Designing a minibinder against a transcriptional repressor

The target is a transcriptional repressor, or possibly one domain of it, and the binder is a helical protein of 63 residues.

Target sequence: MTNSNSNTTRPNLLALLEDHGLRITAPRQKIVDYIHGAAEGFTAEKMADDLSNVSRATVFRTLKILLEANVICRLSMPGGNPRYSLSRVDHHHHTVCISCGRVGEFRASTIERLLKGIESDIPGAIVGHNIEFYIKCDACV

Starting binder: RTEFELFNEAWDIFKEEAPELSLDEIENYAYYLAEELYDNGLAGISDEELFRRAMEIIREIRQ

Here is the predicted structure of the unmutated complex.
């Protein structure tokens, strides 16, 4: 049980914001909380609309910093607006519904074993990966 | 283009073309340009026109 702190993701995001010169404020804590609660992913505009007590500029600047630091991921949708999701681990397996934009997260031991099997073919040490499937979710099939 | 994407692109232009501006100033100018474009239905302008509008603002700052 050496990774109990991995269940509290807020300190990583807040510390990263401080490292980029942003003071920890109540508005920025609300943004971090929103990200943790958005398991389906989010758009920046919906976050700004939902957090009516946080200015849109504060939302956008905070998200830009998190995105540039790779602590949130941009998920491209064919023909649609991008969505964003929290990058809580050094590898990400996502689904994105091409109909409704819902983002899912998944883990598959078969994929992890496959990736482990190719390590010797990759020069250097693998520090993370991203795998993304474009799907129609159960509500849209 | 979304409003957030306009903000990001404008921010990058101000950062690169007017490095003398503070980060707070860049944020303010990028936000106002992005909001003005988005609210007036101009989210679809070309990258060249966005650059041109940002440079207009920079030139007025430098006067």
């Amino acid at each position: 049980m050496t990774n109990s702190n991995s269940n509290t993701t807020r300190p990583n995001l807040l510390a990263l914001l401080e490292d980029h010169g942003l003071r920890i404020t109540a508005p920025r804590q609300k943004i971090v909380d929103y990200i943790h609660g958005a398991a389906e992913g989010f758009t920046a505009e919906k976050m700004a609309d939902d957090l009516s007590n946080v200015s849109r500029a504060t939302v956008f600047r905070t998200l830009k910093i998190l995105l540039e630091a790779n602590v949130i991921c941009r998920l491209s949708m064919p023909g649609g607006n991008p969505r964003y999701s929290l990058s809580r681990v050094d590898h990400h397996h996502h689904t994105v519904c091409i109909s409704c934009g819902r983002v899912g997260e998944f883990r598959a031991s078969t994929i992890e074993r496959l990736l482990k099997g190719i390590e010797s073919d990759i020069p250097g040490a693998i520090v993370g990966h991203n795998i993304e499937f474009y799907i129609k979710c159960d509500a849209c099939v | 283009r979304t409003e957030f994407e306009l903000f990001n692109e404008a921010w990058d232009i101000f950062k690169e073309e007017a490095p003398e501006l503070s980060l707070d100033e860049i944020e303010n100018y990028a936000y106002y340009l992005a909001e003005e474009l988005y609210d007036n239905g101009l989210a679809g302008i070309s990258d060249e026109e966005l650059f041109r509008r940002a440079m207009e603002i920079i030139r007025e700052i430098r006067q």

The site on the target consists of helical residues A44, E45, R56, A57, F60, R61, L63, K64, L67 and E68, strand residues R74 and Y84, and loop residues N81 and P82. All structures and outcomes here are computed, and none has been confirmed by experiment.

Each round alters the current lead, meaning the best design so far, and is compared with it. Substitutions are always in the binder.

1. Problem: What happens when F4N in the first helix is combined with L23Y in the second? Solution: The modelled interface deteriorates sharply, and the starting design stays. Binder F4 originally nestles among the target's A44, F60, L63, K64 and Y84, with a backbone hydrogen bond to E45, while L23 only grazes target R61. The variant cannot be placed reliably. A small polar asparagine probably suits that largely hydrophobic pocket poorly, though L23Y may contribute.

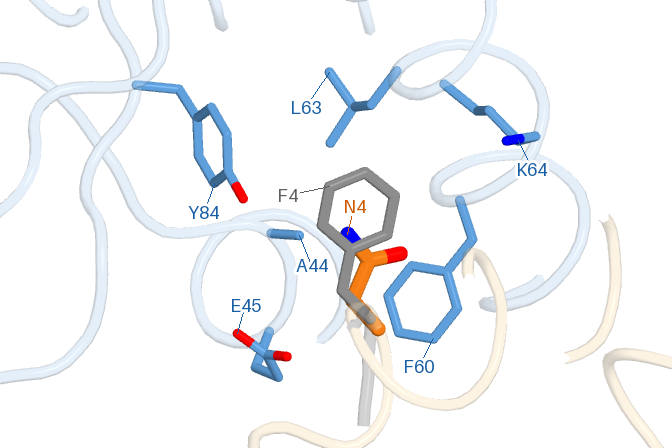
F4N on the earlier design's pose near target A44, E45, F60, L63, K64 and Y84, with the old side chain gray, the new one orange and target residues blue. Only one of the repeated predictions is pictured each time, with dashes for its possible hydrogen bonds; the text goes by what most predictions agree on, which may be fewer bonds.

2. Problem: How do N8I in the first helix and E27D in the second affect the design? Solution: They are predicted to improve binding, and both enter the current lead. Isoleucine rests against target K64 as asparagine did, and aspartate preserves the contact and salt bridge with target R61. Unchanged partners leave the gain unexplained, although isoleucine might suit the lysine's hydrocarbon stem better.

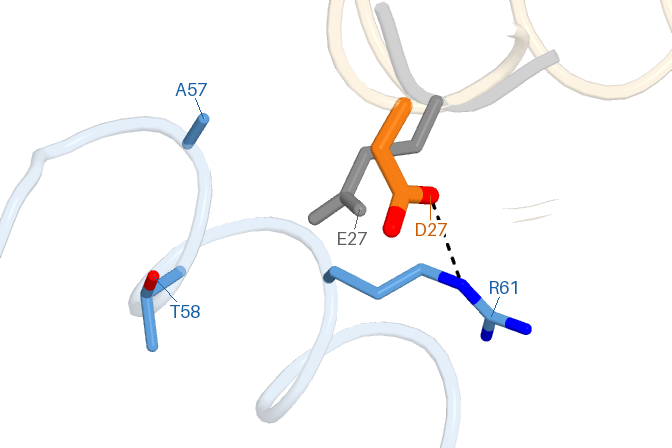
E27D with target A57, T58 and R61.

3. Problem: What follows from F7H, which exchanges one ring for another in the first helix? Solution: It is predicted to be very harmful and is dropped. Binder F7 lies against the target's F60, R61 and K64, whereas histidine leaves the binder's position uncertain. This surface seems to prefer a larger, less polar ring.

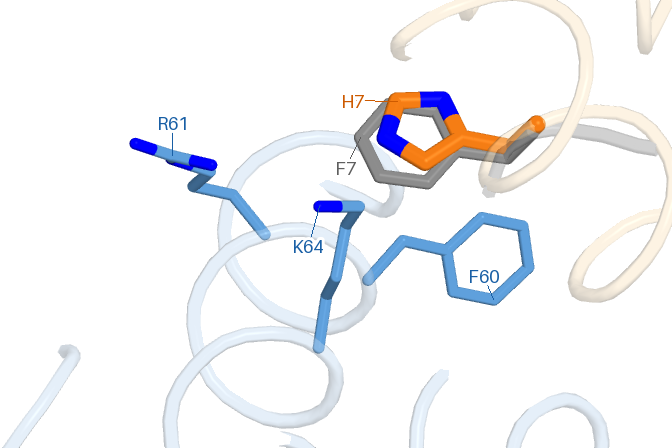
F7H with target F60, R61 and K64.

4. Problem: What comes of L23D in the second helix together with L50F in the third? Solution: The modelled interface improves, and both are carried forward. Binder L23 has no consistent partner in the current lead, but D23 forms a salt bridge with target R61. Position 50 stays off the interface. The new charge pairing is a plausible cause, though an effect of F50 on the fold cannot be excluded.

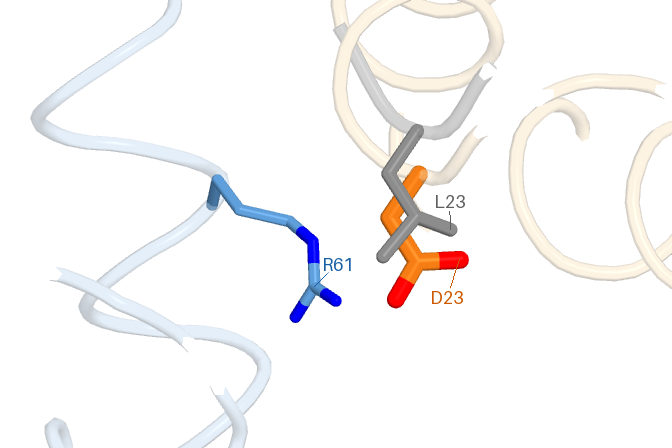
L23D with target R61.

5. Problem: How does the first helix respond to I8V and D12G? Solution: The pair is predicted to impair binding and is set aside. Both positions lose touch with target K64, removing I8's packing and D12's salt bridge, along with D12's proximity to the like-charged target E68. Binder F7 gains contact with K64, but W11 and D23 part from target R61. Shorter side chains may cover the site less well, and glycine may loosen the helix.

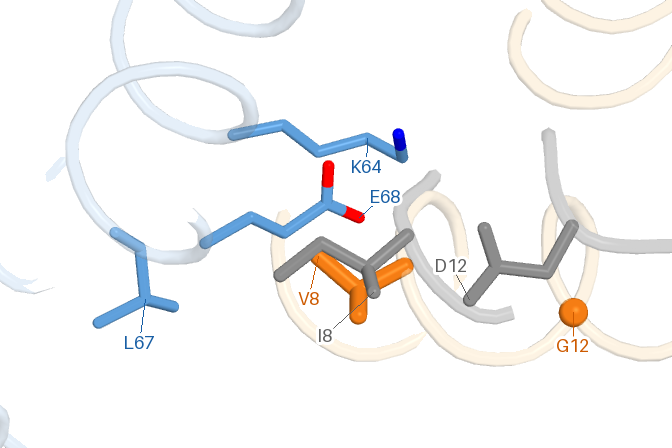
D12G and I8V with target K64, L67 and E68.

6. Problem: What does Y32K do in the second helix? Solution: It is predicted to be harmless but brings no gain, so Y32 stays. Neither residue keeps contact with the target, which probably explains why such different chemistry is tolerated.

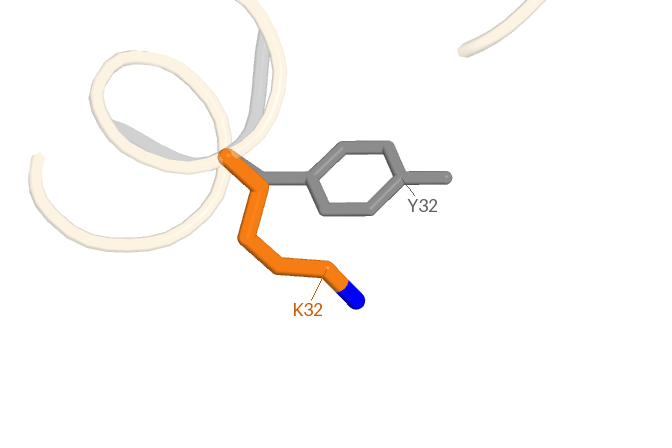
Y32K, with no target residue close enough to draw.

7. Problem: What is the effect of F4L with I8T, both in the first helix? Solution: The modelled interface deteriorates, and neither is kept. Leucine still meets the target's A44, F60, L63 and Y84 but loses K64 and the backbone bond to E45. Threonine retains contact with K64. Binder Y31 gains a hydrogen bond to target R56, while T2 and E3 lose theirs to E45, and T2 leaves target N81. Leucine may seat this end of the helix less well, though threonine could share responsibility.

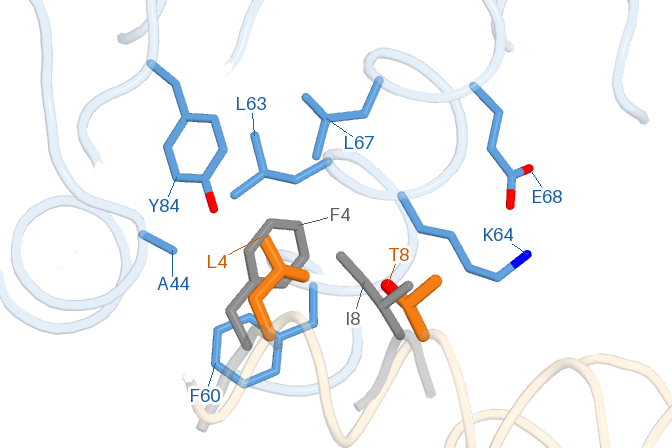
F4L and I8T with target A44, F60, L63, K64, L67, E68 and Y84.

8. Problem: How do E5Q and F7L fare in the first helix? Solution: Together they are predicted to impair binding severely, and both are discarded. In the current lead, E5 forms a salt bridge with target R74, and F7 covers target F60 and R61. No dependable arrangement emerges for the variant. Losing the charge, the flat ring or both could account for this.

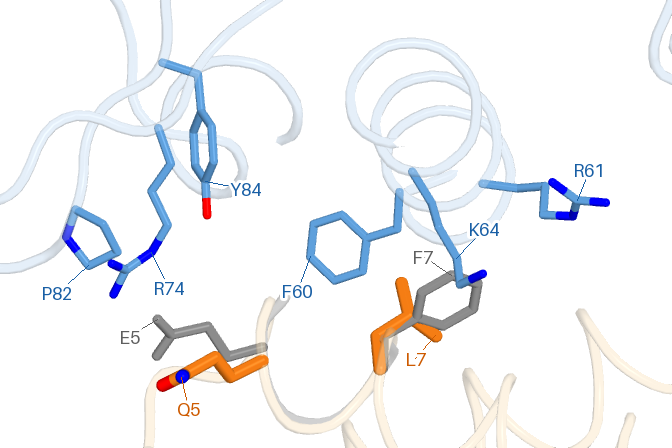
F7L and E5Q on the earlier design's pose, with target F60, R61, K64, R74, P82 and Y84.

9. Problem: What about the neighboring substitutions F4Y and E5A? Solution: The modelled interface deteriorates greatly, leaving the current lead in place. Tyrosine adds a hydroxyl to the ring in the target's pocket, and alanine removes the charge paired with target R74. The complex is too uncertain to assign new contacts, and this round cannot separate the two effects.

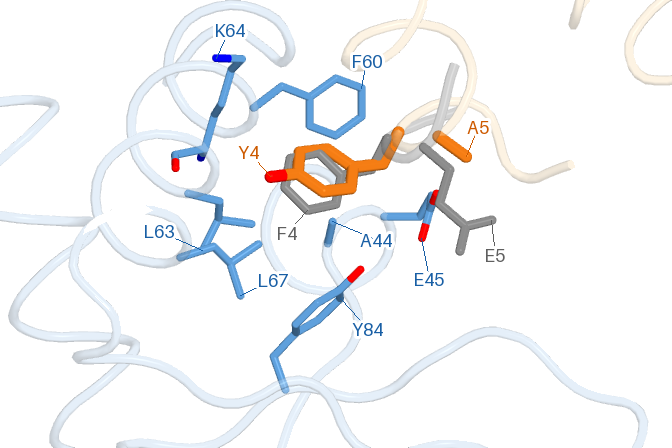
F4Y and E5A with target A44, E45, F60, L63, K64, L67 and Y84.

10. Problem: What results from D39E in the second helix? Solution: The modelled interface is essentially unchanged, and D39 remains. The side chain grows but keeps its charge, and it has no regular partner on the target in either form.

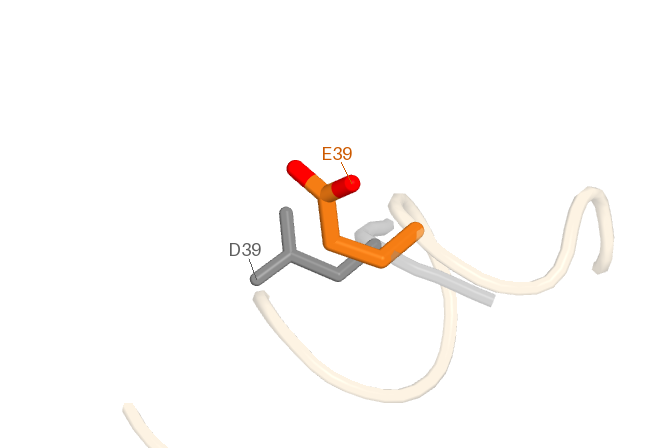
D39E, with no target residue near enough to show.

11. Problem: How does D12F alone affect the first helix's hold on the target? Solution: It is predicted to be strongly harmful and is rejected. Aspartate pairs with target K64 while sitting near E68, whereas phenylalanine merely brushes E68. Binder F7 gains K64 and N28 hydrogen-bonds to target R61, but W11 and D23 lose R61. A bulky hydrophobic ring seems ill suited to this charged edge.

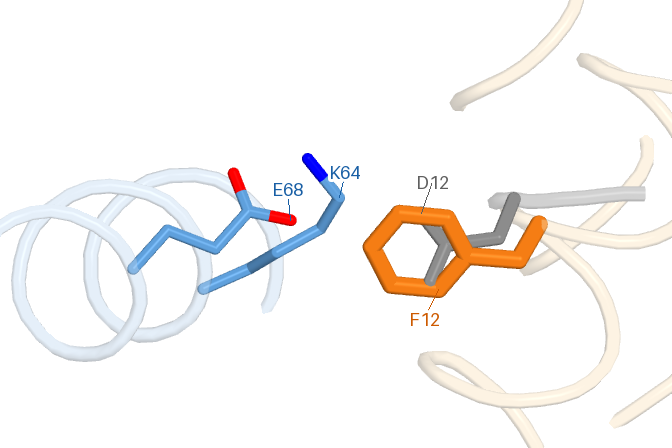
D12F with target K64 and E68.

12. Problem: What does F4Y do by itself? Solution: It is predicted to impair binding greatly, so F4 stays. Tyrosine keeps the contacts with target A44, F60, L63 and Y84 and the backbone bond to E45, trading packing against K64 for a hydrogen bond to its backbone. That bond may not repay the cost of fitting a hydroxyl into the pocket. F4Y could therefore explain round 9 without any effect from E5A.

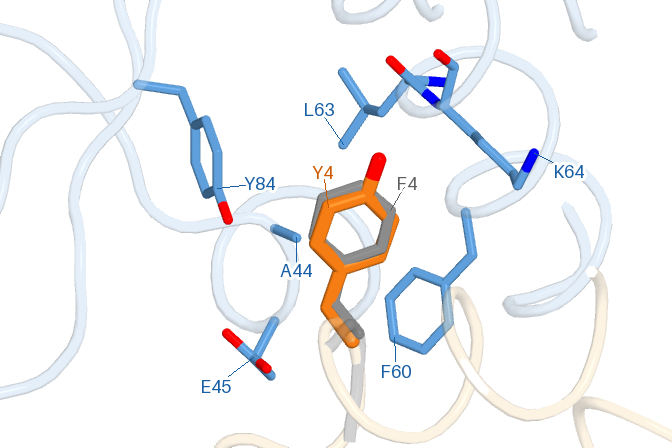
F4Y with target A44, E45, F60, L63, K64 and Y84.

13. Problem: What happens with D12E in the first helix and D27Y in the second? Solution: The pair is predicted to be harmless, without advantage, and is not adopted. E12 loses the salt bridge to target K64, and Y27 touches target R61 without pairing charges. Binder W11 and D23 also leave R61, and T2 leaves target P82, but D24 forms a salt bridge with R61 and F7 reaches K64. These gains may compensate, and the loss of D12's salt bridge alone seems insufficient to explain round 11.

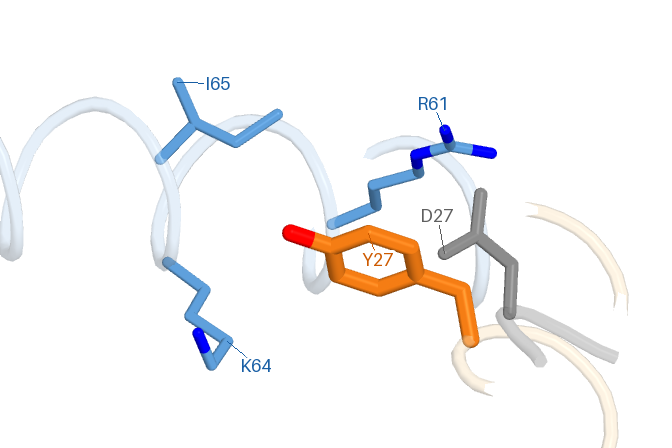
D27Y with target R61, K64 and I65.

14. Problem: What does E3L do near the start of the first helix? Solution: It is predicted to be helpful and joins the current lead. Leucine gives up the salt bridge with target R56, keeps the F60 contact and the backbone bond to E45, and now also leans against E45. Binder Y31 gains a hydrogen bond to R56. Nonpolar packing, without a negative charge beside E45, may be worth more than the lost salt bridge.

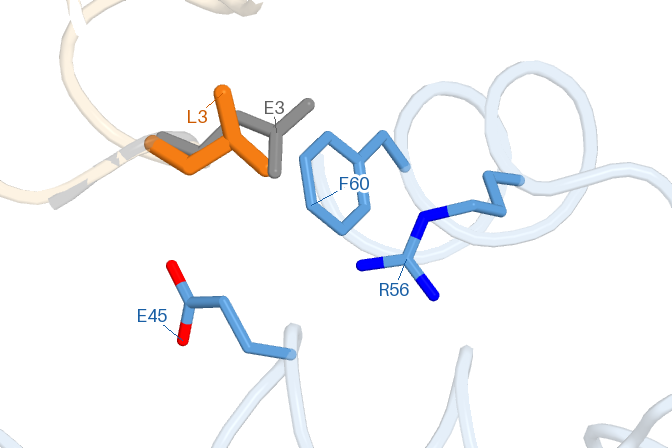
E3L with target E45, R56 and F60.

15. Problem: How do L3F and D12F act together in the first helix? Solution: The modelled interface deteriorates drastically, and neither is retained. Rings replace the leucine against target E45 and F60 and the aspartate paired with target K64, and the binder has no trustworthy placement. D12F alone is already predicted to be very harmful, so L3F cannot be judged.

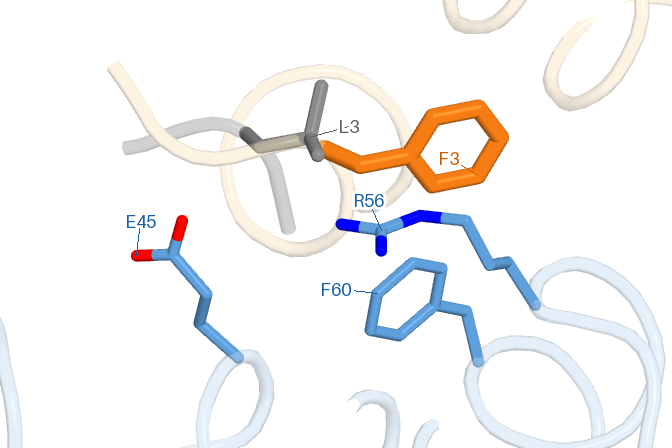
L3F with target E45, R56 and F60.

16. Problem: What follows from the adjacent substitutions F7Q and I8D? Solution: They are predicted to be highly harmful and are dropped. Binder F7 had covered target F60 and R61, and I8 had met K64, but the variant's contacts cannot be established. Although aspartate could in principle pair with lysine, making both positions polar probably removes too much hydrophobic surface.

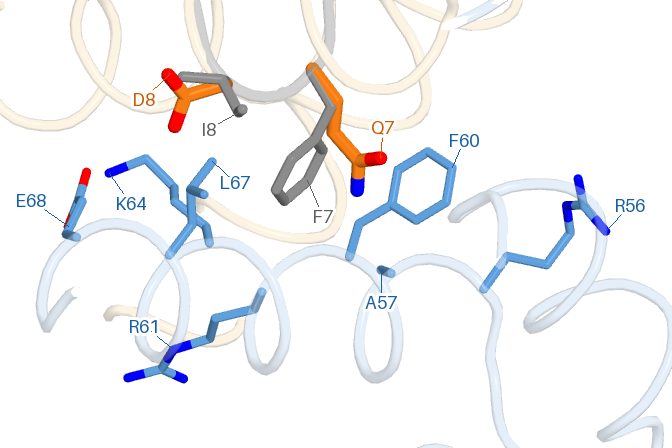
F7Q and I8D on the earlier design's pose, with target R56, A57, F60, R61, K64, L67 and E68.

17. Problem: What is the effect of N28D and Y29N in the second helix? Solution: The modelled interface holds about level, and the current lead stands. Position 28 only skims target A57 before and after, and position 29 makes no lasting contact. Both seem too peripheral to matter much.

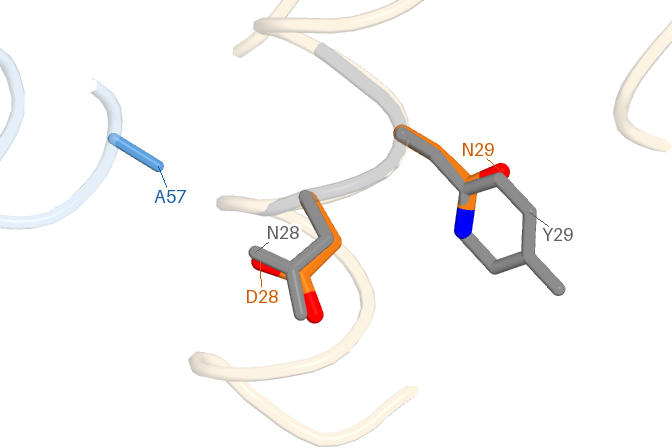
N28D and Y29N with target A57.

18. Problem: How does the design fare with L3M and F4A in the first helix? Solution: The pair is predicted to impair binding heavily and is discarded. Both positions keep only target F60, losing their backbone bonds to E45 and their other packing. Binder T2 moves from target P82 to E45, and F7 gains target A57. Alanine probably leaves the pocket underfilled, though methionine's share is unknown.

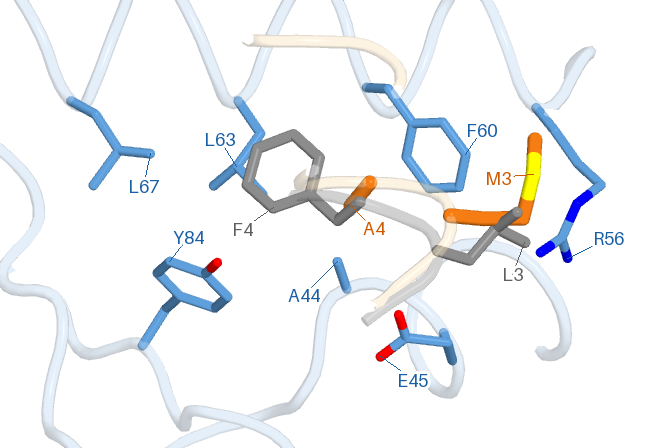
F4A and L3M with target A44, E45, R56, F60, L63, L67 and Y84.

The best design is the lead from round 14, carrying E3L, N8I, L23D, E27D and L50F. Its interface is confidently modelled, and it is predicted to bind far better than the starting design.

Final binder: RTLFELFIEAWDIFKEEAPELSDDEIDNYAYYLAEELYDNGLAGISDEEFFRRAMEIIREIRQ

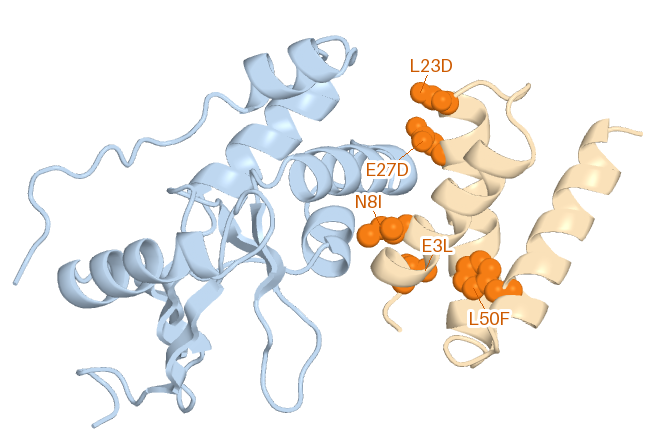
The final complex, with the target pale blue, the binder pale orange and side chains that differ from the start as orange spheres.

Against this target, the predictions favor a hydrophobic face on the binder's first helix. F4 fills the pocket of target A44, F60, L63, K64 and Y84, and F7 covers target F60 and R61. Every variant replacing either phenylalanine fares worse, with single substitutions showing this for F4Y and F7H. Leucine is preferred to glutamate at position 3, where the backbone, like that of F4, bonds to target E45. I8 and W11 lie against target K64.

Around this core, the favored design sets acids against the target's basic residues: E5 with R74, D12 with K64, and D23 and D27 with R61. Binder Y31 adds a hydrogen bond to target R56 and covers A57 and F60. Individual salt bridges appear more negotiable than the aromatic core, and the changes tried at binder positions 28, 29, 32 and 39 make little difference. The predictions argue against smaller or more polar side chains at positions 4 and 7, and against phenylalanine at position 12.